# Editing a nanobody against a HicA family toxin

The target is a type II toxin-antitoxin system HicA family toxin from Actinomycetes.

Target sequence: MTKRQKLLRNIRRQAKKTGVSYRETEGGRHTIVHLGIGRPVPIPRHNEIPERTTEAIYKETEEYLGKRWWKQ

Starting nanobody, numbered sequentially along the chain: EVQLVESGGGVVQPGGSLRLSCAASGFAISTHATYWYRQAAGIERELIASIYNTGKTEYADSVKGRFTISRDNSENTMYLQMNSLRAEDTGLYYCVKLTEVTVSPSPYNPSGHWGQGTLVTVSS

Modelled complex:
């Protein structure tokens, strides 16, 4: 399990490091992370996120933030 | 220190083409996303094109198919090729390296290193 706040912090930090625009909006069951012009990445609102879901979220960010950036 | 300098703006007729350049210094353009914004008189700045350090590009719908962002990492320079220009493309064009991440939508004037702008006028 990965804490939701840690997942968001990691994405925000990498976005800042690489200069990618980052916005959050709130959907029904999800926080929506927007990278770039309009790429939505839904994040579950649970405090703890399963590792399979965490990995899938990170992979959705690769096009913007770098290949396997979270594996550094 | 980070600097971005735009050039290549000018006056063209509708249907014409221009190529804008953005010379970067103080950072390697290959390591950060960089952006083109434009601003027409009396209107908020509009993000029109992005190129990411991964090589991915994105465009606003208003320019998609007509404009192409590119970069030359060896020259540390980003370009915007503008084809099929229209009167509504008239405005001041900026290149930008963003420095802040916002939690709420604010599309107009993000914090970053901005160039001075280069003026593009499309008129007959």

All structures and outcomes here are computed predictions, with no measured affinities behind them.

## Round 1: glutamine in place of His32

Glutamine at this CDR1 position is predicted to be beneficial and is carried forward. Like histidine, it rests against target Thr18, but it adds a hydrogen bond to the backbone of target Lys17. Its flexible amide probably reaches that backbone more easily than a ring does.

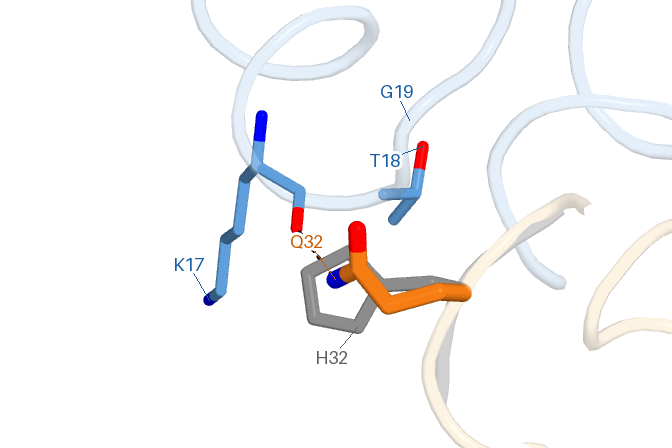
Glutamine (orange) in place of His32 (gray), with target Lys17, Thr18 and Gly19 (blue). In every panel, a dashed line is a polar contact in that particular model; the text counts only contacts that most of the models share.

## Round 2: isoleucine in place of Tyr35

Isoleucine in CDR1 brings a large predicted loss against the incumbent. Tyrosine hydrogen-bonds to the target backbone at Gly19 and Ser21, which a hydrocarbon side chain cannot do. The variant cannot be placed reliably, so its own contacts are unknown.

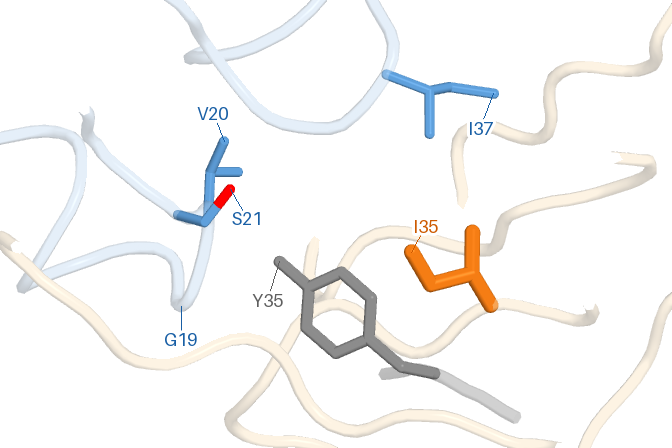
Isoleucine in place of Tyr35, with target Gly19, Val20 and Ser21.

## Round 3: tyrosine in place of Gln32, aspartate in place of Glu58

The pair is predicted to be neutral, and the incumbent stays. Tyr32 trades the bond to target Lys17 for contact with Gly19. In CDR2, the shorter Asp58 still touches target Ile37 but loses glutamate's hydrogen bonds to Ile37, Gly38 and Tyr64. A new bond from binder Tyr52 to the Ile37 backbone may compensate.

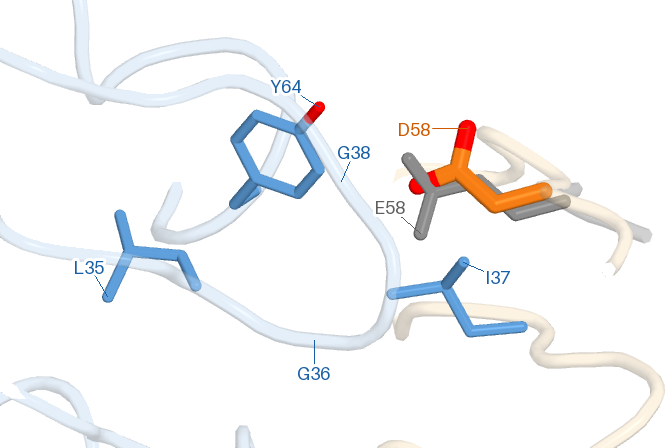
Aspartate in place of Glu58, with target Ile37, Gly38 and Tyr64.

## Round 4: methionine in place of Val101

Methionine at this CDR3 position underperforms in silico. Valine nestles among target Ala15, Lys16, Gly19 and Val20 and pairs its backbone with Tyr22, whereas methionine meets only Ser21. Binder Val103 also loses target Tyr22 and Arg23, suggesting that the longer side chain displaces the loop.

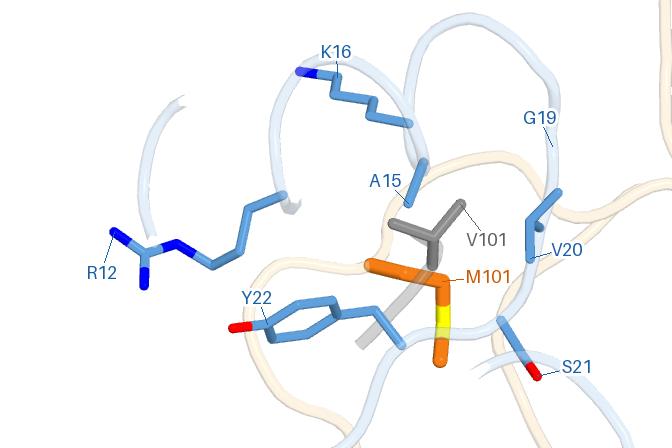
Methionine in place of Val101, with target Ala15, Lys16, Ser21 and Tyr22.

## Round 5: valine in place of Tyr35

The valine variant ranks far lower than the incumbent and yields no dependable model of the complex. Short and nonpolar, valine has no means of reproducing tyrosine's bonds to target Gly19 and Ser21.

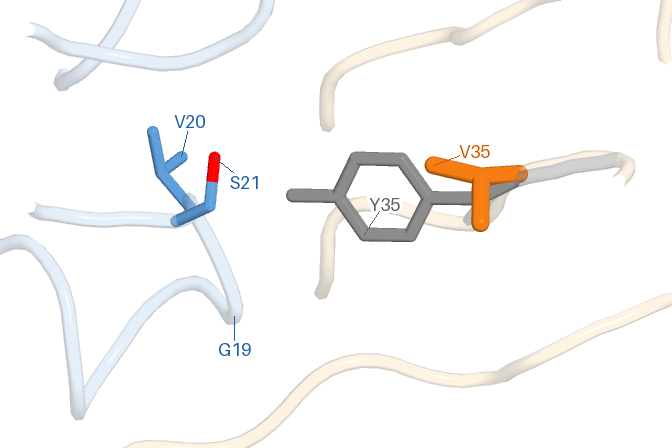
Valine in place of Tyr35, overlaid on the earlier design's pose, with target Gly19, Val20 and Ser21.

## Round 6: arginine in place of Tyr35

Arginine is predicted to be strongly deleterious, and the binding geometry is again uncertain. Length and hydrogen-bond donors are apparently not enough: the target backbone at Gly19 and Ser21 may need a hydroxyl positioned by a rigid ring.

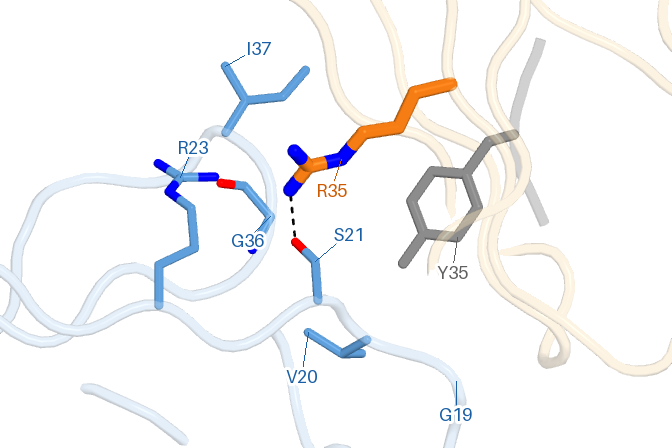
Arginine in place of Tyr35, with target Gly19, Ser21 and Arg23.

## Round 7: arginine in place of Glu100

This CDR3 charge reversal ranks lower. Neither residue contacts the target consistently, but neighboring binder Val101 loses target Gly19, Val20 and its backbone bond to Tyr22, which it now simply touches. The cost is probably indirect, through loop shape.

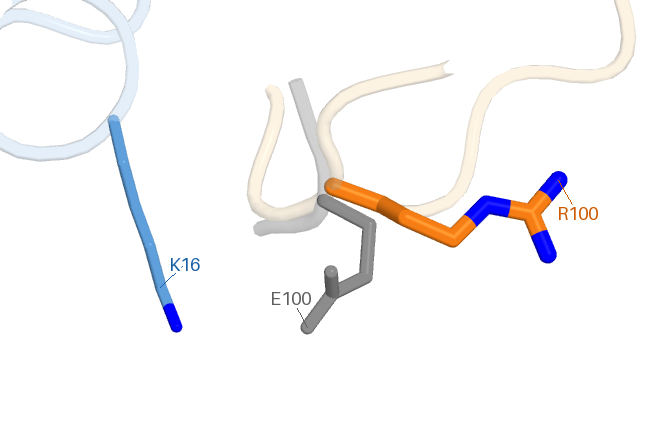
Arginine in place of Glu100, with target Lys16.

## Round 8: phenylalanine in place of Tyr59

Removing this CDR2 hydroxyl gives a predicted gain and a new incumbent. Either ring only grazes target Ile37, so direct contact does not explain the result. Binder Tyr52 gains a hydrogen bond to the Ile37 backbone, perhaps through a small loop adjustment.

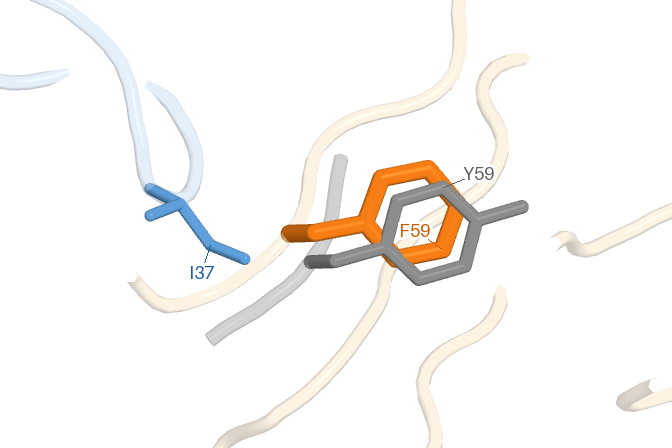
Phenylalanine in place of Tyr59, with target Ile37.

## Round 9: isoleucine in place of Asn53, threonine in place of Val101

The pair outperforms the incumbent in silico, and both edits are kept. In CDR2, Ile53 retains target Thr18 and adds Leu65 and Gly66, while binder Thr54 also reaches Gly66. Thr101, similar to valine in shape, keeps target Ala15, Lys16 and Val20 but loses Gly19 and the Tyr22 bond. Neither edit can be credited alone.

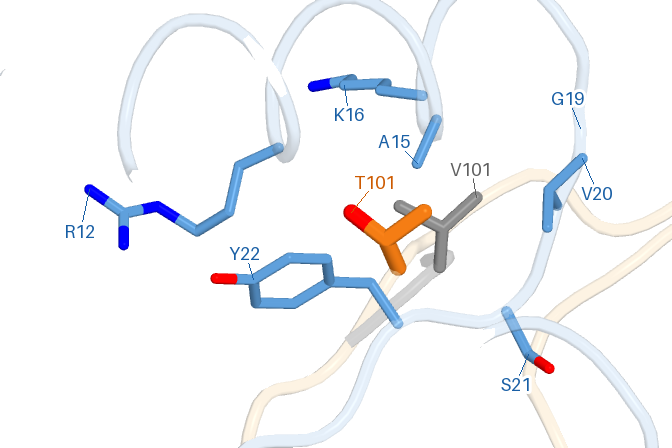
Threonine in place of Val101, with target Ala15, Lys16 and Val20.

## Round 10: valine in place of Ala33

A large predicted loss follows this CDR1 edit. Valine preserves the backbone bond with target Thr18 and the Val20 contact, and adds Gly19. However, binder Tyr52 loses target Gly36 and its Ile37 bond, so the extra bulk may disturb the neighboring fit.

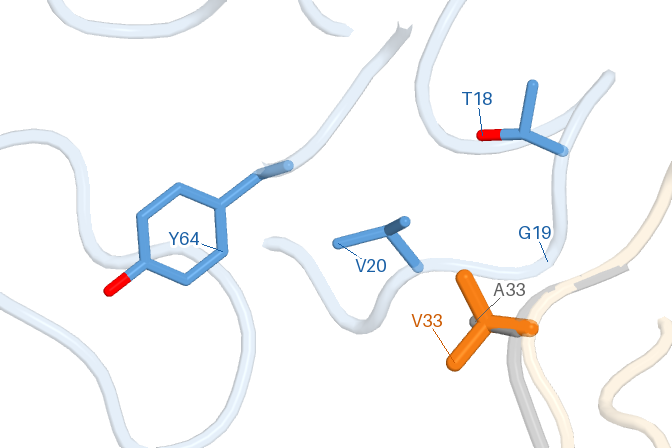
Valine in place of Ala33, with target Thr18, Gly19 and Val20.

## Round 11: serine in place of Ile53, tryptophan in place of Phe59

The variant ranks about level with the incumbent and is not adopted. Small Ser53 gives up target Leu65 and Gly66, merely brushing Thr18 and Tyr64, and binder Thr54 loses Gly66. Trp59, like phenylalanine, skims target Ile37. Either isoleucine's packing matters little or tryptophan offsets its loss.

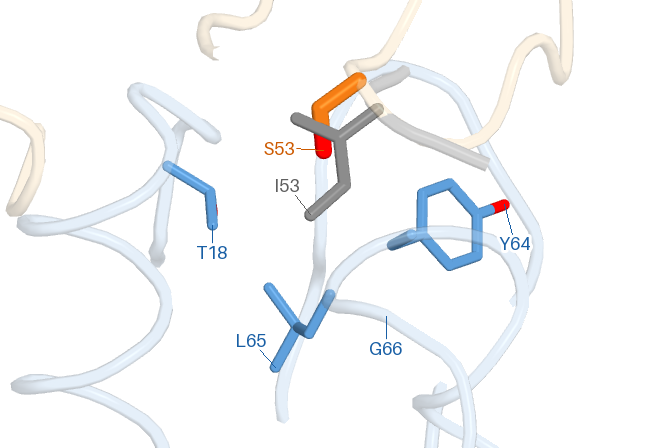
Serine in place of Ile53, with target Thr18, Tyr64, Leu65 and Gly66.

## Round 12: isoleucine in place of Ser50, tyrosine in place of Ile53

Together these CDR2 edits are predicted to be neutral, leaving the incumbent unchanged. Ile50 sits more fully against target Ile37 than serine does, and Tyr53 keeps isoleucine's partners. Binder Tyr52 gains bonds to the target backbone at Leu35 and Gly38, while binder Glu58 loses its bonds to Ile37 and Tyr64. These shifts may cancel.

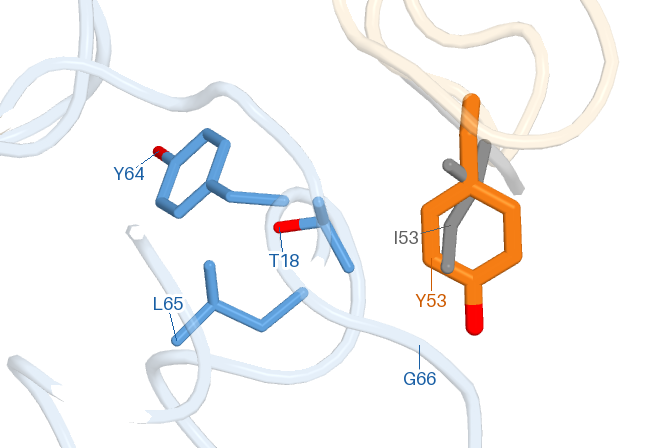
Tyrosine in place of Ile53, with target Thr18, Leu65 and Gly66.

## Round 13: proline in place of Ile53, aspartate in place of Glu58

This combination underperforms in silico. Pro53 retains only target Thr18. Asp58 loses target Tyr64 and bonds to the backbone of Gly38 instead of Ile37. Aspartate appears in a neutral pair in round 3, so proline's rigidity is a plausible cause, though it is not tested alone.

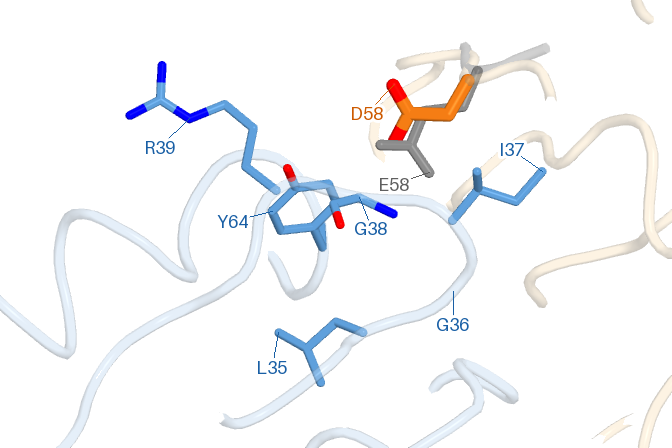
Aspartate in place of Glu58, with target Ile37, Gly38 and Tyr64.

## Round 14: arginine in place of Lys56

Arginine at this CDR2 position leaves the ranking essentially unchanged, so lysine stays. Both lie against target Glu63 and Tyr64 and form a salt bridge with Glu63, suggesting that either long, positive side chain serves.

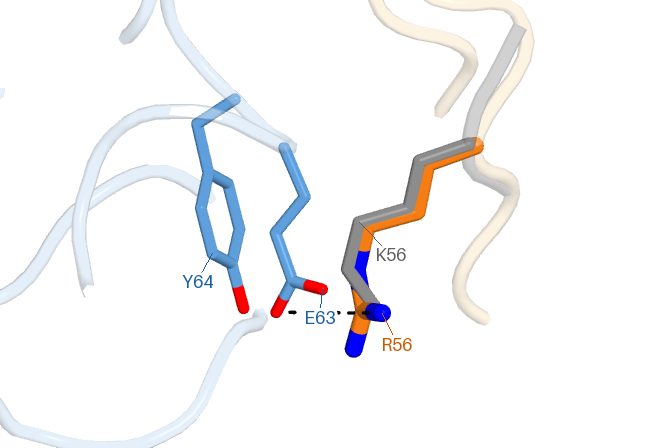
Arginine in place of Lys56, with target Glu63 and Tyr64.

## Round 15: histidine in place of Thr54

Histidine in CDR2 is predicted to be strongly deleterious. Threonine touches target Glu63 and hydrogen-bonds to its backbone, whereas histidine keeps Gly66 but bonds to the Lys67 backbone instead. Binder Thr101 also loses target Ala15. The ring seems too large for threonine's niche.

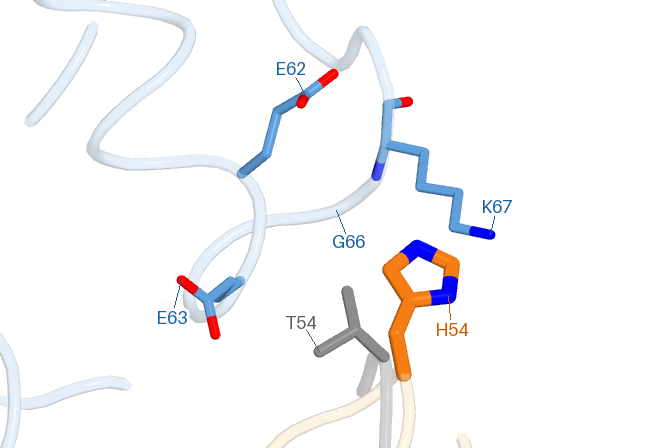
Histidine in place of Thr54, with target Glu63, Gly66 and Lys67.

## Round 16: phenylalanine in place of Glu58

Phenylalanine ranks lower than the incumbent's glutamate. The ring covers target Ile37, Gly38 and Tyr64 but forfeits the hydrogen bonds to Ile37 and Tyr64, and binder Tyr52, Lys56 and Thr101 also shed contacts. Nonpolar bulk appears to suit this partly polar site poorly.

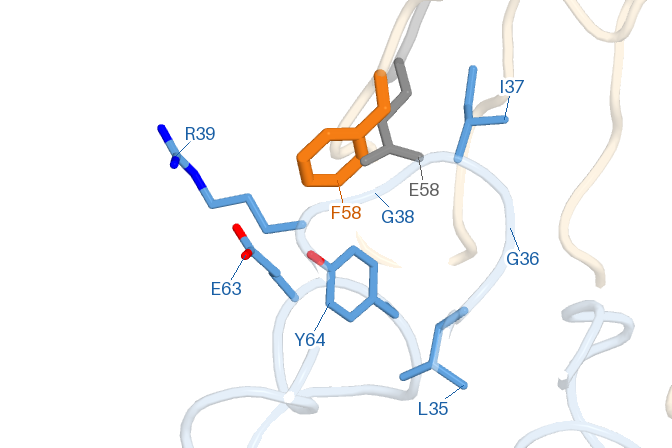
Phenylalanine in place of Glu58, with target Ile37, Gly38 and Tyr64.

## Round 17: glycine in place of Leu98

Glycine in CDR3 produces a predicted loss. Leucine leans on target Ser21, while glycine scarcely reaches Gly19. Binder Tyr52 loses its bond to target Ile37, and binder Thr101 loses target Ala15, so leucine may also brace the surrounding interface.

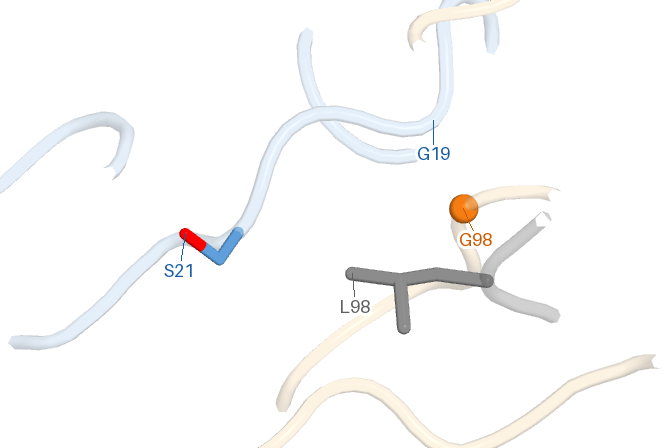
Glycine in place of Leu98, with target Gly19 and Ser21.

## Round 18: tryptophan in place of Thr99

Tryptophan at this CDR3 position underperforms in silico, and the incumbent stands. Neither residue holds a lasting target contact. Beyond binder Thr101 losing target Ala15, the contacts offer no explanation.

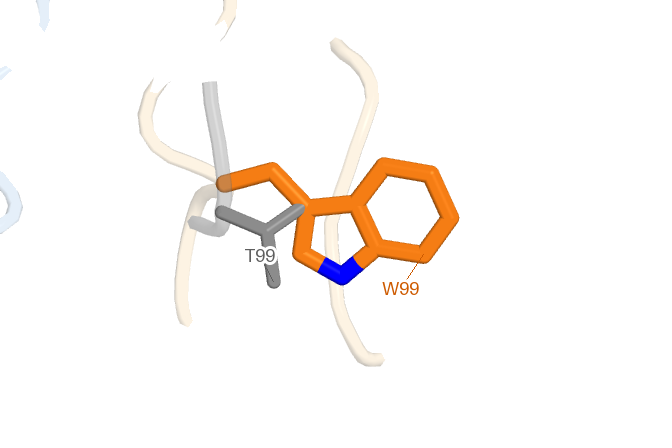
Tryptophan in place of Thr99, with no target residue near enough to draw.

## The final design

The best design comes from round 9 and ranks far higher than the start, with a confidently predicted interface. It carries glutamine in place of His32, isoleucine in place of Asn53, phenylalanine in place of Tyr59 and threonine in place of Val101.

Final sequence: EVQLVESGGGVVQPGGSLRLSCAASGFAISTQATYWYRQAAGIERELIASIYITGKTEFADSVKGRFTISRDNSENTMYLQMNSLRAEDTGLYYCVKLTETTVSPSPYNPSGHWGQGTLVTVSS

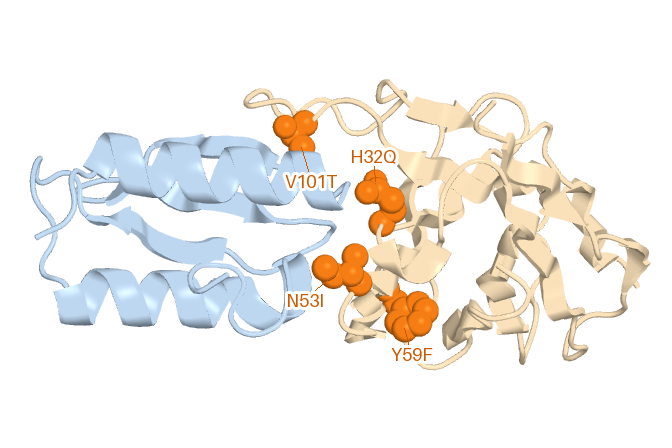
The final complex, with the target pale blue, the binder pale orange and side chains that differ from the start as orange spheres.

## What this target wants from a binder

The predictions favor hydrogen bonds to exposed target backbone. Along target Lys17 to Ser21, that means a binder with glutamine at 32, a small alanine at 33 and tyrosine at 35, where every replacement tried fares far worse.

Around target Ile37, Glu63 and Tyr64, they favor keeping binder Tyr52, with a compact hydroxyl side chain at 54, a positive one at 56 and an acidic one at 58. Phenylalanine is preferred to tyrosine at 59, and position 53 appears tolerant in paired edits, with proline suspect.

In CDR3, the models favor leucine at 98 and a small branched residue at 101, facing target Ala15, Lys16 and Val20. They disfavor added bulk at binder positions 33, 54 and 101, phenylalanine at 58, and tryptophan at 99 or arginine at 100, even though those last positions make no steady contact with the target.